Researcher: The target is a calcineurin-like phosphoesterase domain-containing protein from a Marinimicrobia bacterium.

Target sequence: MDLPIYFISDIHLMLKRGESELKRQDILFKFLNHVKKTGGTLIINGDLFDFYFEYKDVIPKVFVPFYHEILNLRSSGVKVHYVLGNHDFWVQDFITETLFDKTYFTDTTLKLMGKNFMLLTEMGIYPGIVDTDF

Starting binder sequence: QEVELADDDSEAAKMTRALLPILSDGATVRVRRYTYPDGDLRITETIFTVTEDDGSTFYVLVIRARPQ

Predicted starting complex, target first:
Amino acid sequence: MDLPIYFISDIHLMLKRGESELKRQDILFKFLNHVKKTGGTLIINGDLFDFYFEYKDVIPKVFVPFYHEILNLRSSGVKVHYVLGNHDFWVQDFITETLFDKTYFTDTTLKLMGKNFMLLTEMGIYPGIVDTDF
Amino acid sequence: QEVELADDDSEAAKMTRALLPILSDGATVRVRRYTYPDGDLRITETIFTVTEDDGSTFYVLVIRARPQ
């Protein structure tokens, strides 16, 4: 995966957009624009949504600005990965196949420059303590 | 507000200058540096802790790596 690697956690995008949510989204979108300028890889480390649902042909429209920013970031060449959190069991093919380049289940291993790193949901990344003898 | 920078590494300083204005006044910065156990790779982590208006926190972690 390409450097730098950015992680962001605890975003909790909300269906109801109060003042606090709008401020959070402003910070998030400015951060995504920074990632676009540097290139690299973005990993969203669980709990992206406070509440999310999808059906075969239906997704929550309130998150369209967020979907746009992610797809725009991917169009610029940044790989965007999502780590499924404990509340993401309702996720379907929009999240896993359309919005993100890759999705992970908890306690996954990432490879960076030929080295293994542990990626823990909700805890961020913990370097390199993955023993090759597992 | 306490800003703890681990060293003189210009990469961490550049990252801090770029992201602090975006992440807001409440962000704090920590830098951690280490070598992968086999000695081949030096990792620099820049950790931003962002405090929101309701007192909750989230973080942004930036990883850079170079061979050694």

Modeller: Every structure and outcome here comes from computation, not measurement.

Researcher: The first step makes the binder change p.Ile63Val. What happens?

Modeller: Ile63, on the binder's third strand, forms a backbone hydrogen bond with target Ile5 and rests against target Phe7 and Ile125. The variant is a better predicted binder and becomes the current lead. Valine keeps those contacts, and binder Leu41 gains one with target Phe117. A subtle adjustment in fit may help, but the local contacts don't explain the gain.

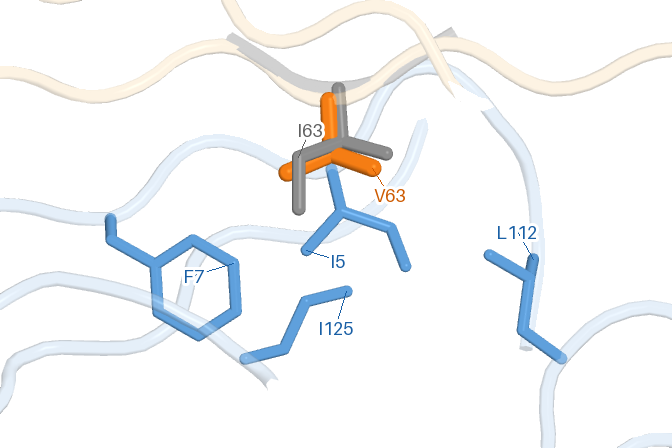
The p.Ile63Val change near target Ile5, Phe7 and Ile125, with the old side chain gray, the new one orange and target residues blue. These views use one predicted model apiece and draw its polar contacts as dashes; the text goes by what most predictions agree on, which may be fewer bonds.

Researcher: What about p.Tyr36Leu with p.Asp38Leu, on the first strand?

Modeller: Tyr36 touches target Lys115, Phe117 and Pro127 and hydrogen-bonds to the target's Asn116 backbone, while Asp38 forms a salt bridge with Lys115. The pair is predicted to be tolerated, without improving on the current lead. Leu36 has no lasting contact, but Leu38 meets target Lys115 and Asp131. New contacts elsewhere, including binder Phe58 with target Ile11, may offset the losses.

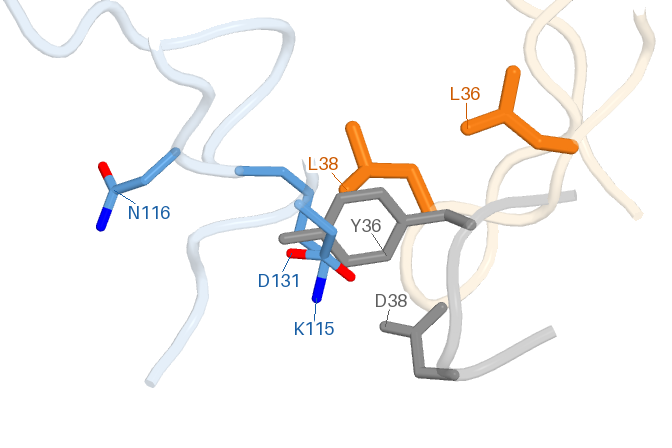
The p.Tyr36Leu and p.Asp38Leu changes near target Lys115, Asn116 and Asp131, with the old binder overlaid on the new pose.

Researcher: And p.Ile22His with p.Val62Gln?

Modeller: Ile22, on the binder's helix, lies against target Lys30, Phe31 and His34, and third-strand Val62 against target Tyr6. This is a far poorer predicted binder and is dropped. It cannot be placed reliably on the target. Polar groups probably suit these nonpolar contacts badly, though either change could be responsible.

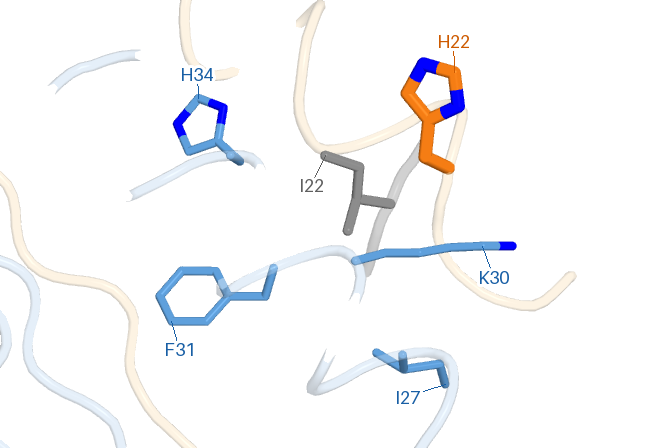
The p.Ile22His change, overlaid on the earlier pose beside target Lys30, Phe31 and His34.

Researcher: How does p.Ile22Gln fare with p.Pro37Met?

Modeller: Ile22 has those same neighbours, and first-strand Pro37 touches target Pro127. The combination is predicted to be severely damaging and is discarded. Again, no dependable bound arrangement emerges. Both polar replacements of Ile22 suggest a need for hydrophobic packing there, but neither comes alone.

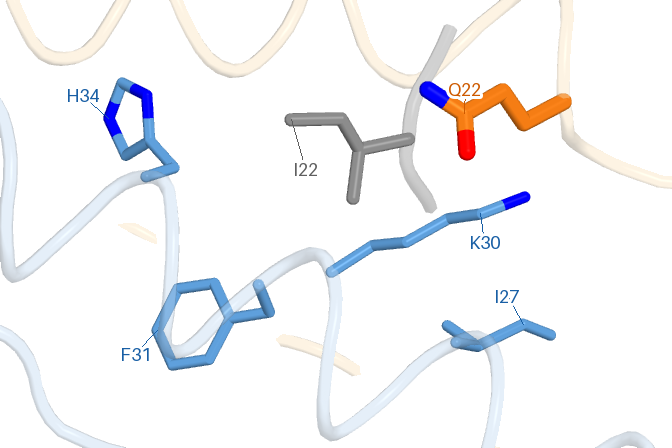
The p.Ile22Gln change, overlaid on the earlier pose beside target Lys30, Phe31 and His34.

Researcher: What follows from p.Tyr36Glu and p.Ala65Phe?

Modeller: Tyr36 contacts target Lys115, Asn116, Phe117 and Pro127, while third-strand Ala65 only grazes target Leu3, Leu112 and Met113. The result is a much poorer predicted binder, so the current lead stays. Its placement is too uncertain to give contacts. Losing the ring at 36 or crowding position 65 could account for that.

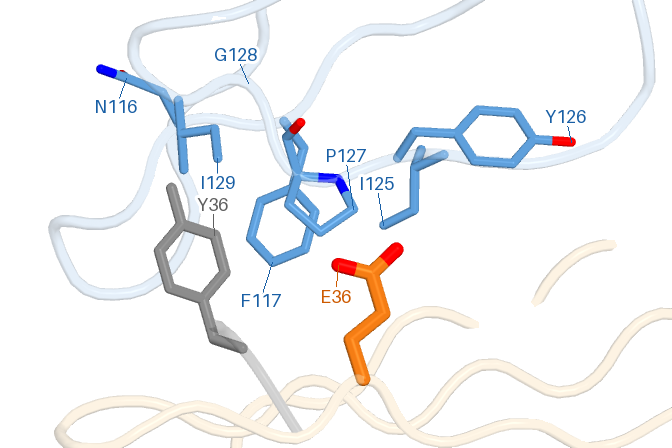
The p.Tyr36Glu change, overlaid on the earlier pose near target Asn116, Phe117 and Pro127.

Researcher: What about p.Phe58Ala and p.Val60Thr, both on the third strand?

Modeller: Both original residues touch target Ile8, with Phe58 also reaching target Asp10 and Val60 target Phe31. The pair is predicted to be damaging and is not kept. The binder shifts: the Ala58 backbone hydrogen-bonds to target Arg24, and Thr60 to target Ser9 and Asp10, while binder Asp38 loses its salt bridge. The new hydrogen bonds apparently cannot make up for the lost hydrophobic packing.

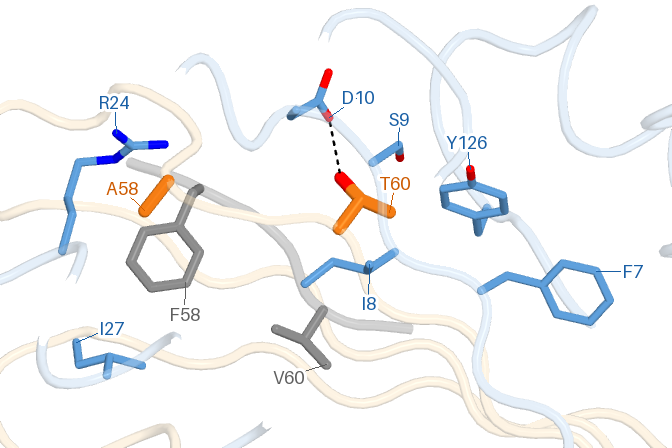
The p.Phe58Ala and p.Val60Thr changes near target Ile8, Ser9, Asp10 and Arg24.

Researcher: Suppose p.Thr57Arg comes with p.Val63Ile?

Modeller: Third-strand Thr57 just brushes target Asp10. Val63 pairs with the target's Ile5 backbone and touches its Phe7 and Ile125. This is a poorer predicted binder, and neither change is retained. Arg57 still only brushes Asp10, and Ile63 lacks the Ile125 contact. The first step points to the restored isoleucine as a cause, though arginine may contribute.

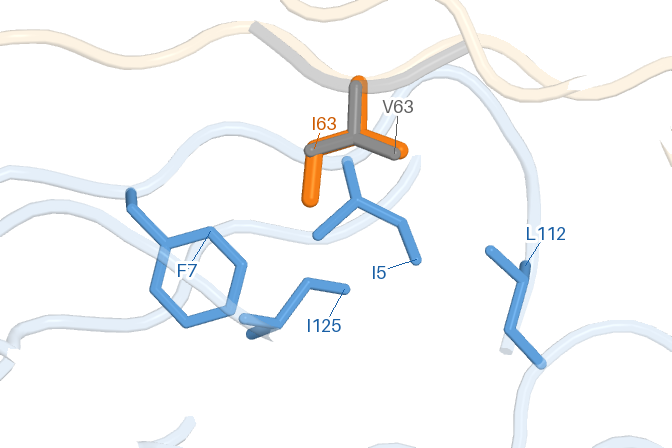
The p.Val63Ile change near target Ile5, Phe7 and Ile125.

Researcher: What do p.Asp38Glu and p.Glu52Phe do?

Modeller: Asp38 forms a salt bridge with target Lys115, and second-strand Glu52 forms one with target Arg24 while lying alongside it. Together the changes are predicted to be advantageous, and both enter the current lead. In a shifted pose, Glu38 touches Lys115 without the bridge, Phe52 rests on target Arg24 and Ile27, and binder Asp25 gains a salt bridge with target Lys30. A ring covering isoleucine and arginine's hydrocarbon stem may be worth more than the charge pair, but neither change is isolated.

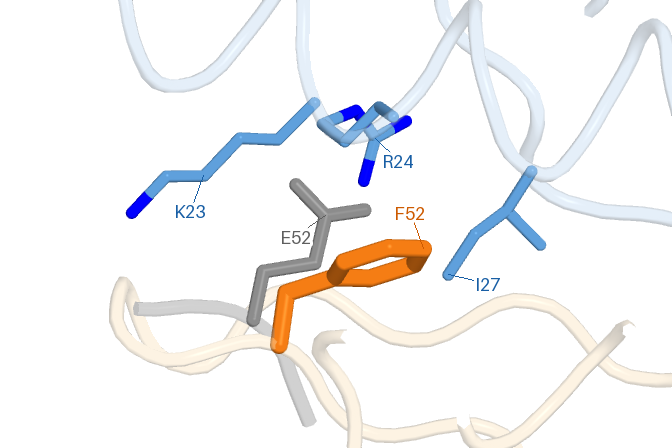
The p.Glu52Phe change near target Lys23, Arg24 and Ile27.

Researcher: And p.Leu19His with p.Phe52Tyr?

Modeller: Leu19, on the binder's helix, sits against target Phe31 and His34, and Phe52 against target Arg24 and Ile27. The variant is a far poorer predicted binder and is set aside. No trustworthy pose results. Polar histidine may spoil the packing on Phe31, although the added hydroxyl at 52 could also matter.

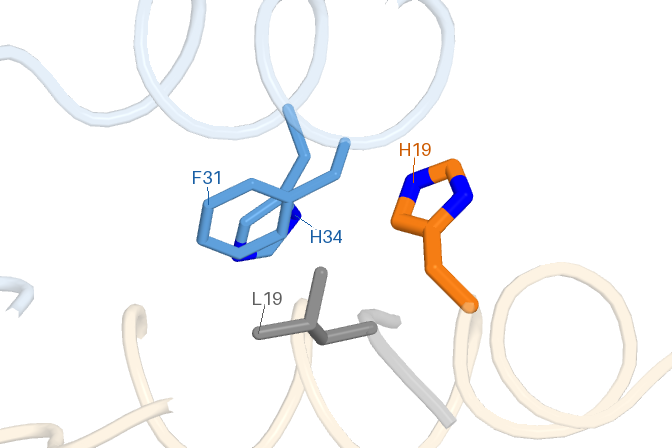
The p.Leu19His change near target Phe31 and His34.

Researcher: What does p.Tyr36Ser do alone?

Modeller: In the current lead, Tyr36 hydrogen-bonds to target Lys115. The change is predicted to be highly damaging, so tyrosine stays. Ser36 scarcely reaches target Met113, and contacts elsewhere rearrange, with binder Asp25 losing its salt bridge. Since leucine is tolerated in an earlier pair, side-chain bulk with nonpolar surface may matter more than the hydrogen bond.

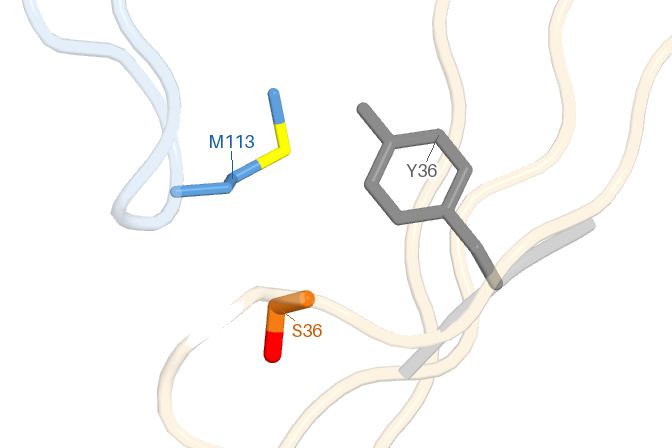
The p.Tyr36Ser change near target Met113, with the old binder overlaid on the new pose.

Researcher: How about p.Ile47Leu with p.Tyr59Lys?

Modeller: Second-strand Ile47 touches target Ile129. Third-strand Tyr59 touches target Asp10 and shares a backbone hydrogen bond with target Ser9. The pair is predicted to be tolerated, leaving the current lead unchanged. Leu47 makes no consistent contact, while Lys59 keeps the backbone bond, which probably matters more than the side chain.

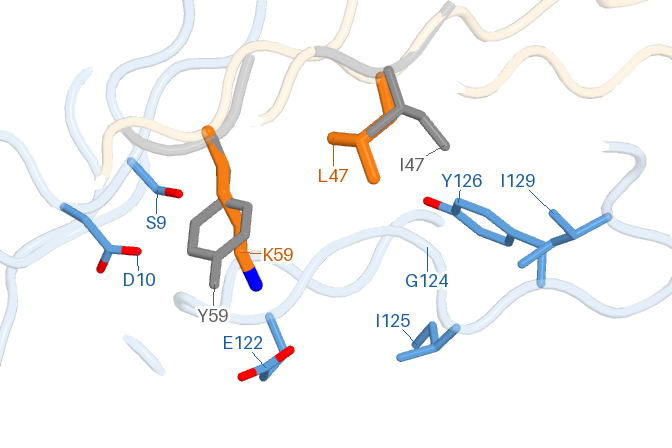
The p.Ile47Leu and p.Tyr59Lys changes near target Ser9, Asp10, Tyr126 and Ile129.

Researcher: What happens with p.Tyr34Arg and p.Val60Ile?

Modeller: First-strand Tyr34 has no persistent target contact in the current lead, and Val60 lies against target Ile8 and Phe31. This is a better predicted binder and takes over as the current lead. Arg34 only skims target Gly128 and Ile129, while Ile60 keeps valine's partners. Its extra carbon may fill that hydrophobic space more fully, but the gain belongs to the pair.

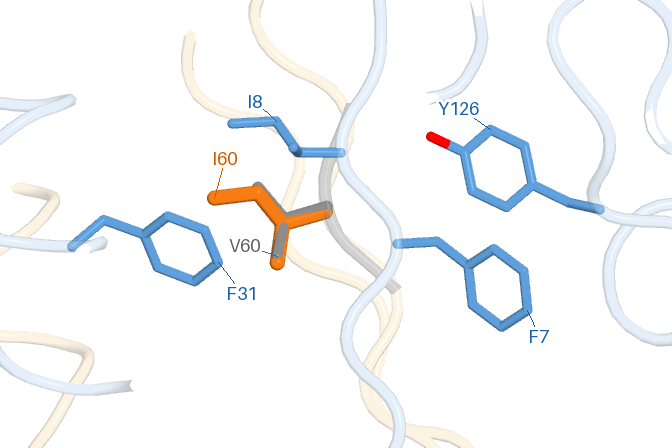
The p.Val60Ile change near target Phe7, Ile8, Phe31 and Tyr126.

Researcher: And p.Asp25Glu with p.Phe52His?

Modeller: Asp25, in a binder loop, pairs with the charge of target Lys30, and Phe52 covers target Arg24 and Ile27. The variant is a comparable predicted binder and is not adopted. Both replacements preserve those interactions. Glutamate supplies the same charge, and histidine's flat ring seems able to stand in for phenylalanine's.

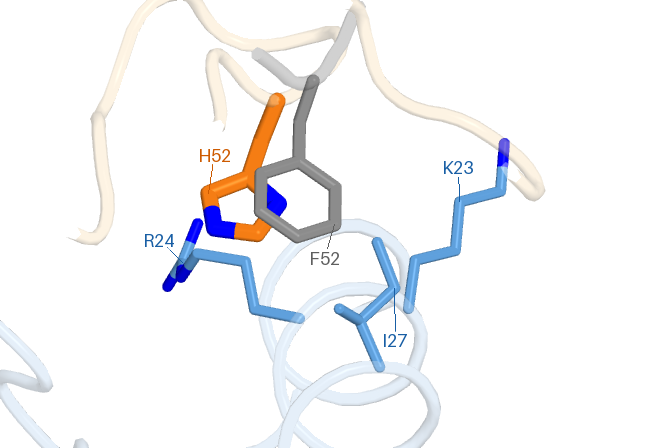
The p.Phe52His change near target Lys23, Arg24 and Ile27.

Researcher: What about p.Glu2Leu with p.Val63Phe?

Modeller: Glu2, in a loop, has no regular target partner. Val63 bonds to the target's Ile5 backbone and touches its Phe7. These changes are predicted to be tolerated, and the current lead stands. Leu2 stays unengaged. Phe63 keeps the backbone bond and meets target Leu3, Ile5, Leu112, Met113 and Phe117, but leaves Phe7, while binder Ala65 loses Met113. The gains and losses may cancel.

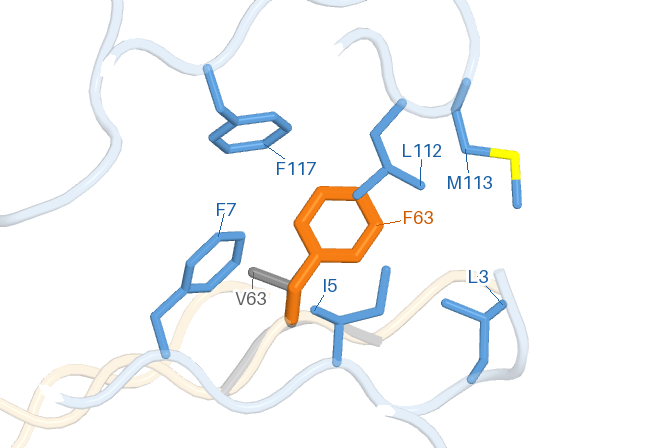
The p.Val63Phe change near target Leu3, Ile5, Phe7, Leu112, Met113 and Phe117.

Researcher: And p.Glu2Asp by itself?

Modeller: Glu2 makes no sustained contact with the target. The result is an about equal predicted binder and is not carried forward. Asp2 finds no partner either, which probably explains why shortening the side chain matters little.

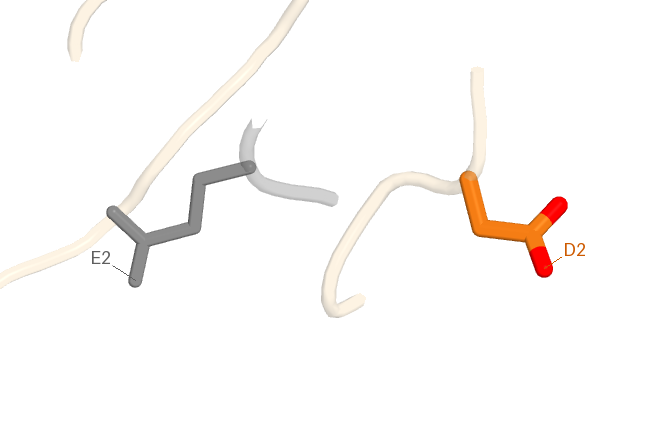
The p.Glu2Asp change, with the old binder overlaid on the new pose and no target residue near enough to draw.

Researcher: How do p.Ala18Gln and p.Tyr59Ser fare?

Modeller: Ala18, on the helix, lightly touches target His34. Tyr59 bonds to the target's Ser9 backbone and lies against its Asp10 and Tyr126. The pair is predicted to be tolerated but does not displace the current lead. Gln18 remains peripheral, and Ser59 retains only the backbone bond, again suggesting that this ring is dispensable.

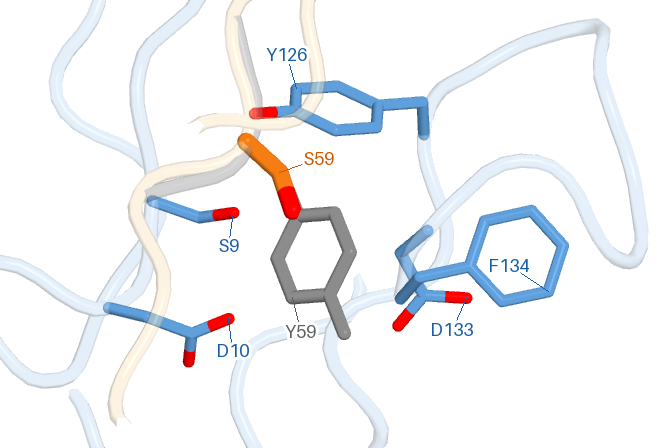
The p.Tyr59Ser change near target Ser9, Asp10 and Tyr126.

Researcher: Which design is best overall?

Modeller: The one carrying p.Tyr34Arg, p.Asp38Glu, p.Glu52Phe, p.Val60Ile and p.Ile63Val. It is a far better predicted binder than the start, with a confidently modelled interface.

Final sequence: QEVELADDDSEAAKMTRALLPILSDGATVRVRRRTYPEGDLRITETIFTVTFDDGSTFYILVVRARPQ

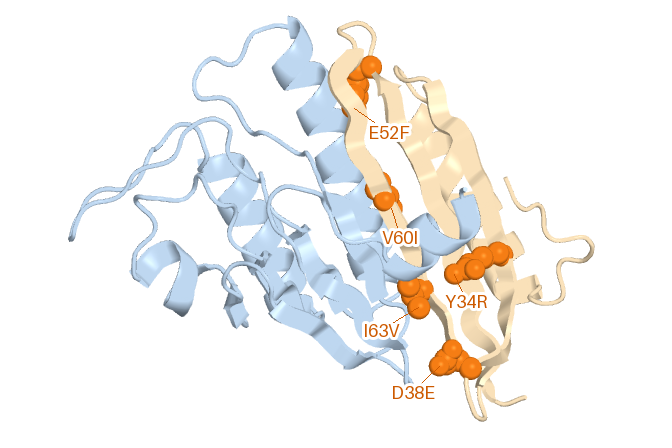
The whole final complex, with the target pale blue, the binder pale orange and side chains that differ from the start as orange spheres.

Researcher: What does this target want from a binder?

Modeller: The predictions favor a strand whose backbone at positions 59, 61 and 63 pairs with target Ser9, Phe7 and Ile5. Along it they favor hydrophobic side chains: Phe58 against target Ile11, Arg24 and Leu28, Ile60 against target Ile8 and Phe31, and Val62 against target Tyr6. At binder position 63, valine is preferred to isoleucine, and phenylalanine brings no evident gain.

Around that strand, they favor nonpolar Leu19 and Ile22 facing the target helix that carries Lys30, Phe31 and His34. They also favor phenylalanine or histidine at 52 over target Arg24 and Ile27, and a bulky residue such as tyrosine at 36. Either acidic residue at 25 can pair with target Lys30, and binder positions 2, 18, 47 and 59 accept the replacements tried.

The predictions argue against serine at 36 and, less directly, against polar residues at 19, 22, 60 or 62 and alanine at 58. Those latter warnings, like the preferences at 52 and 60, rest on paired changes, so each residue's share remains uncertain.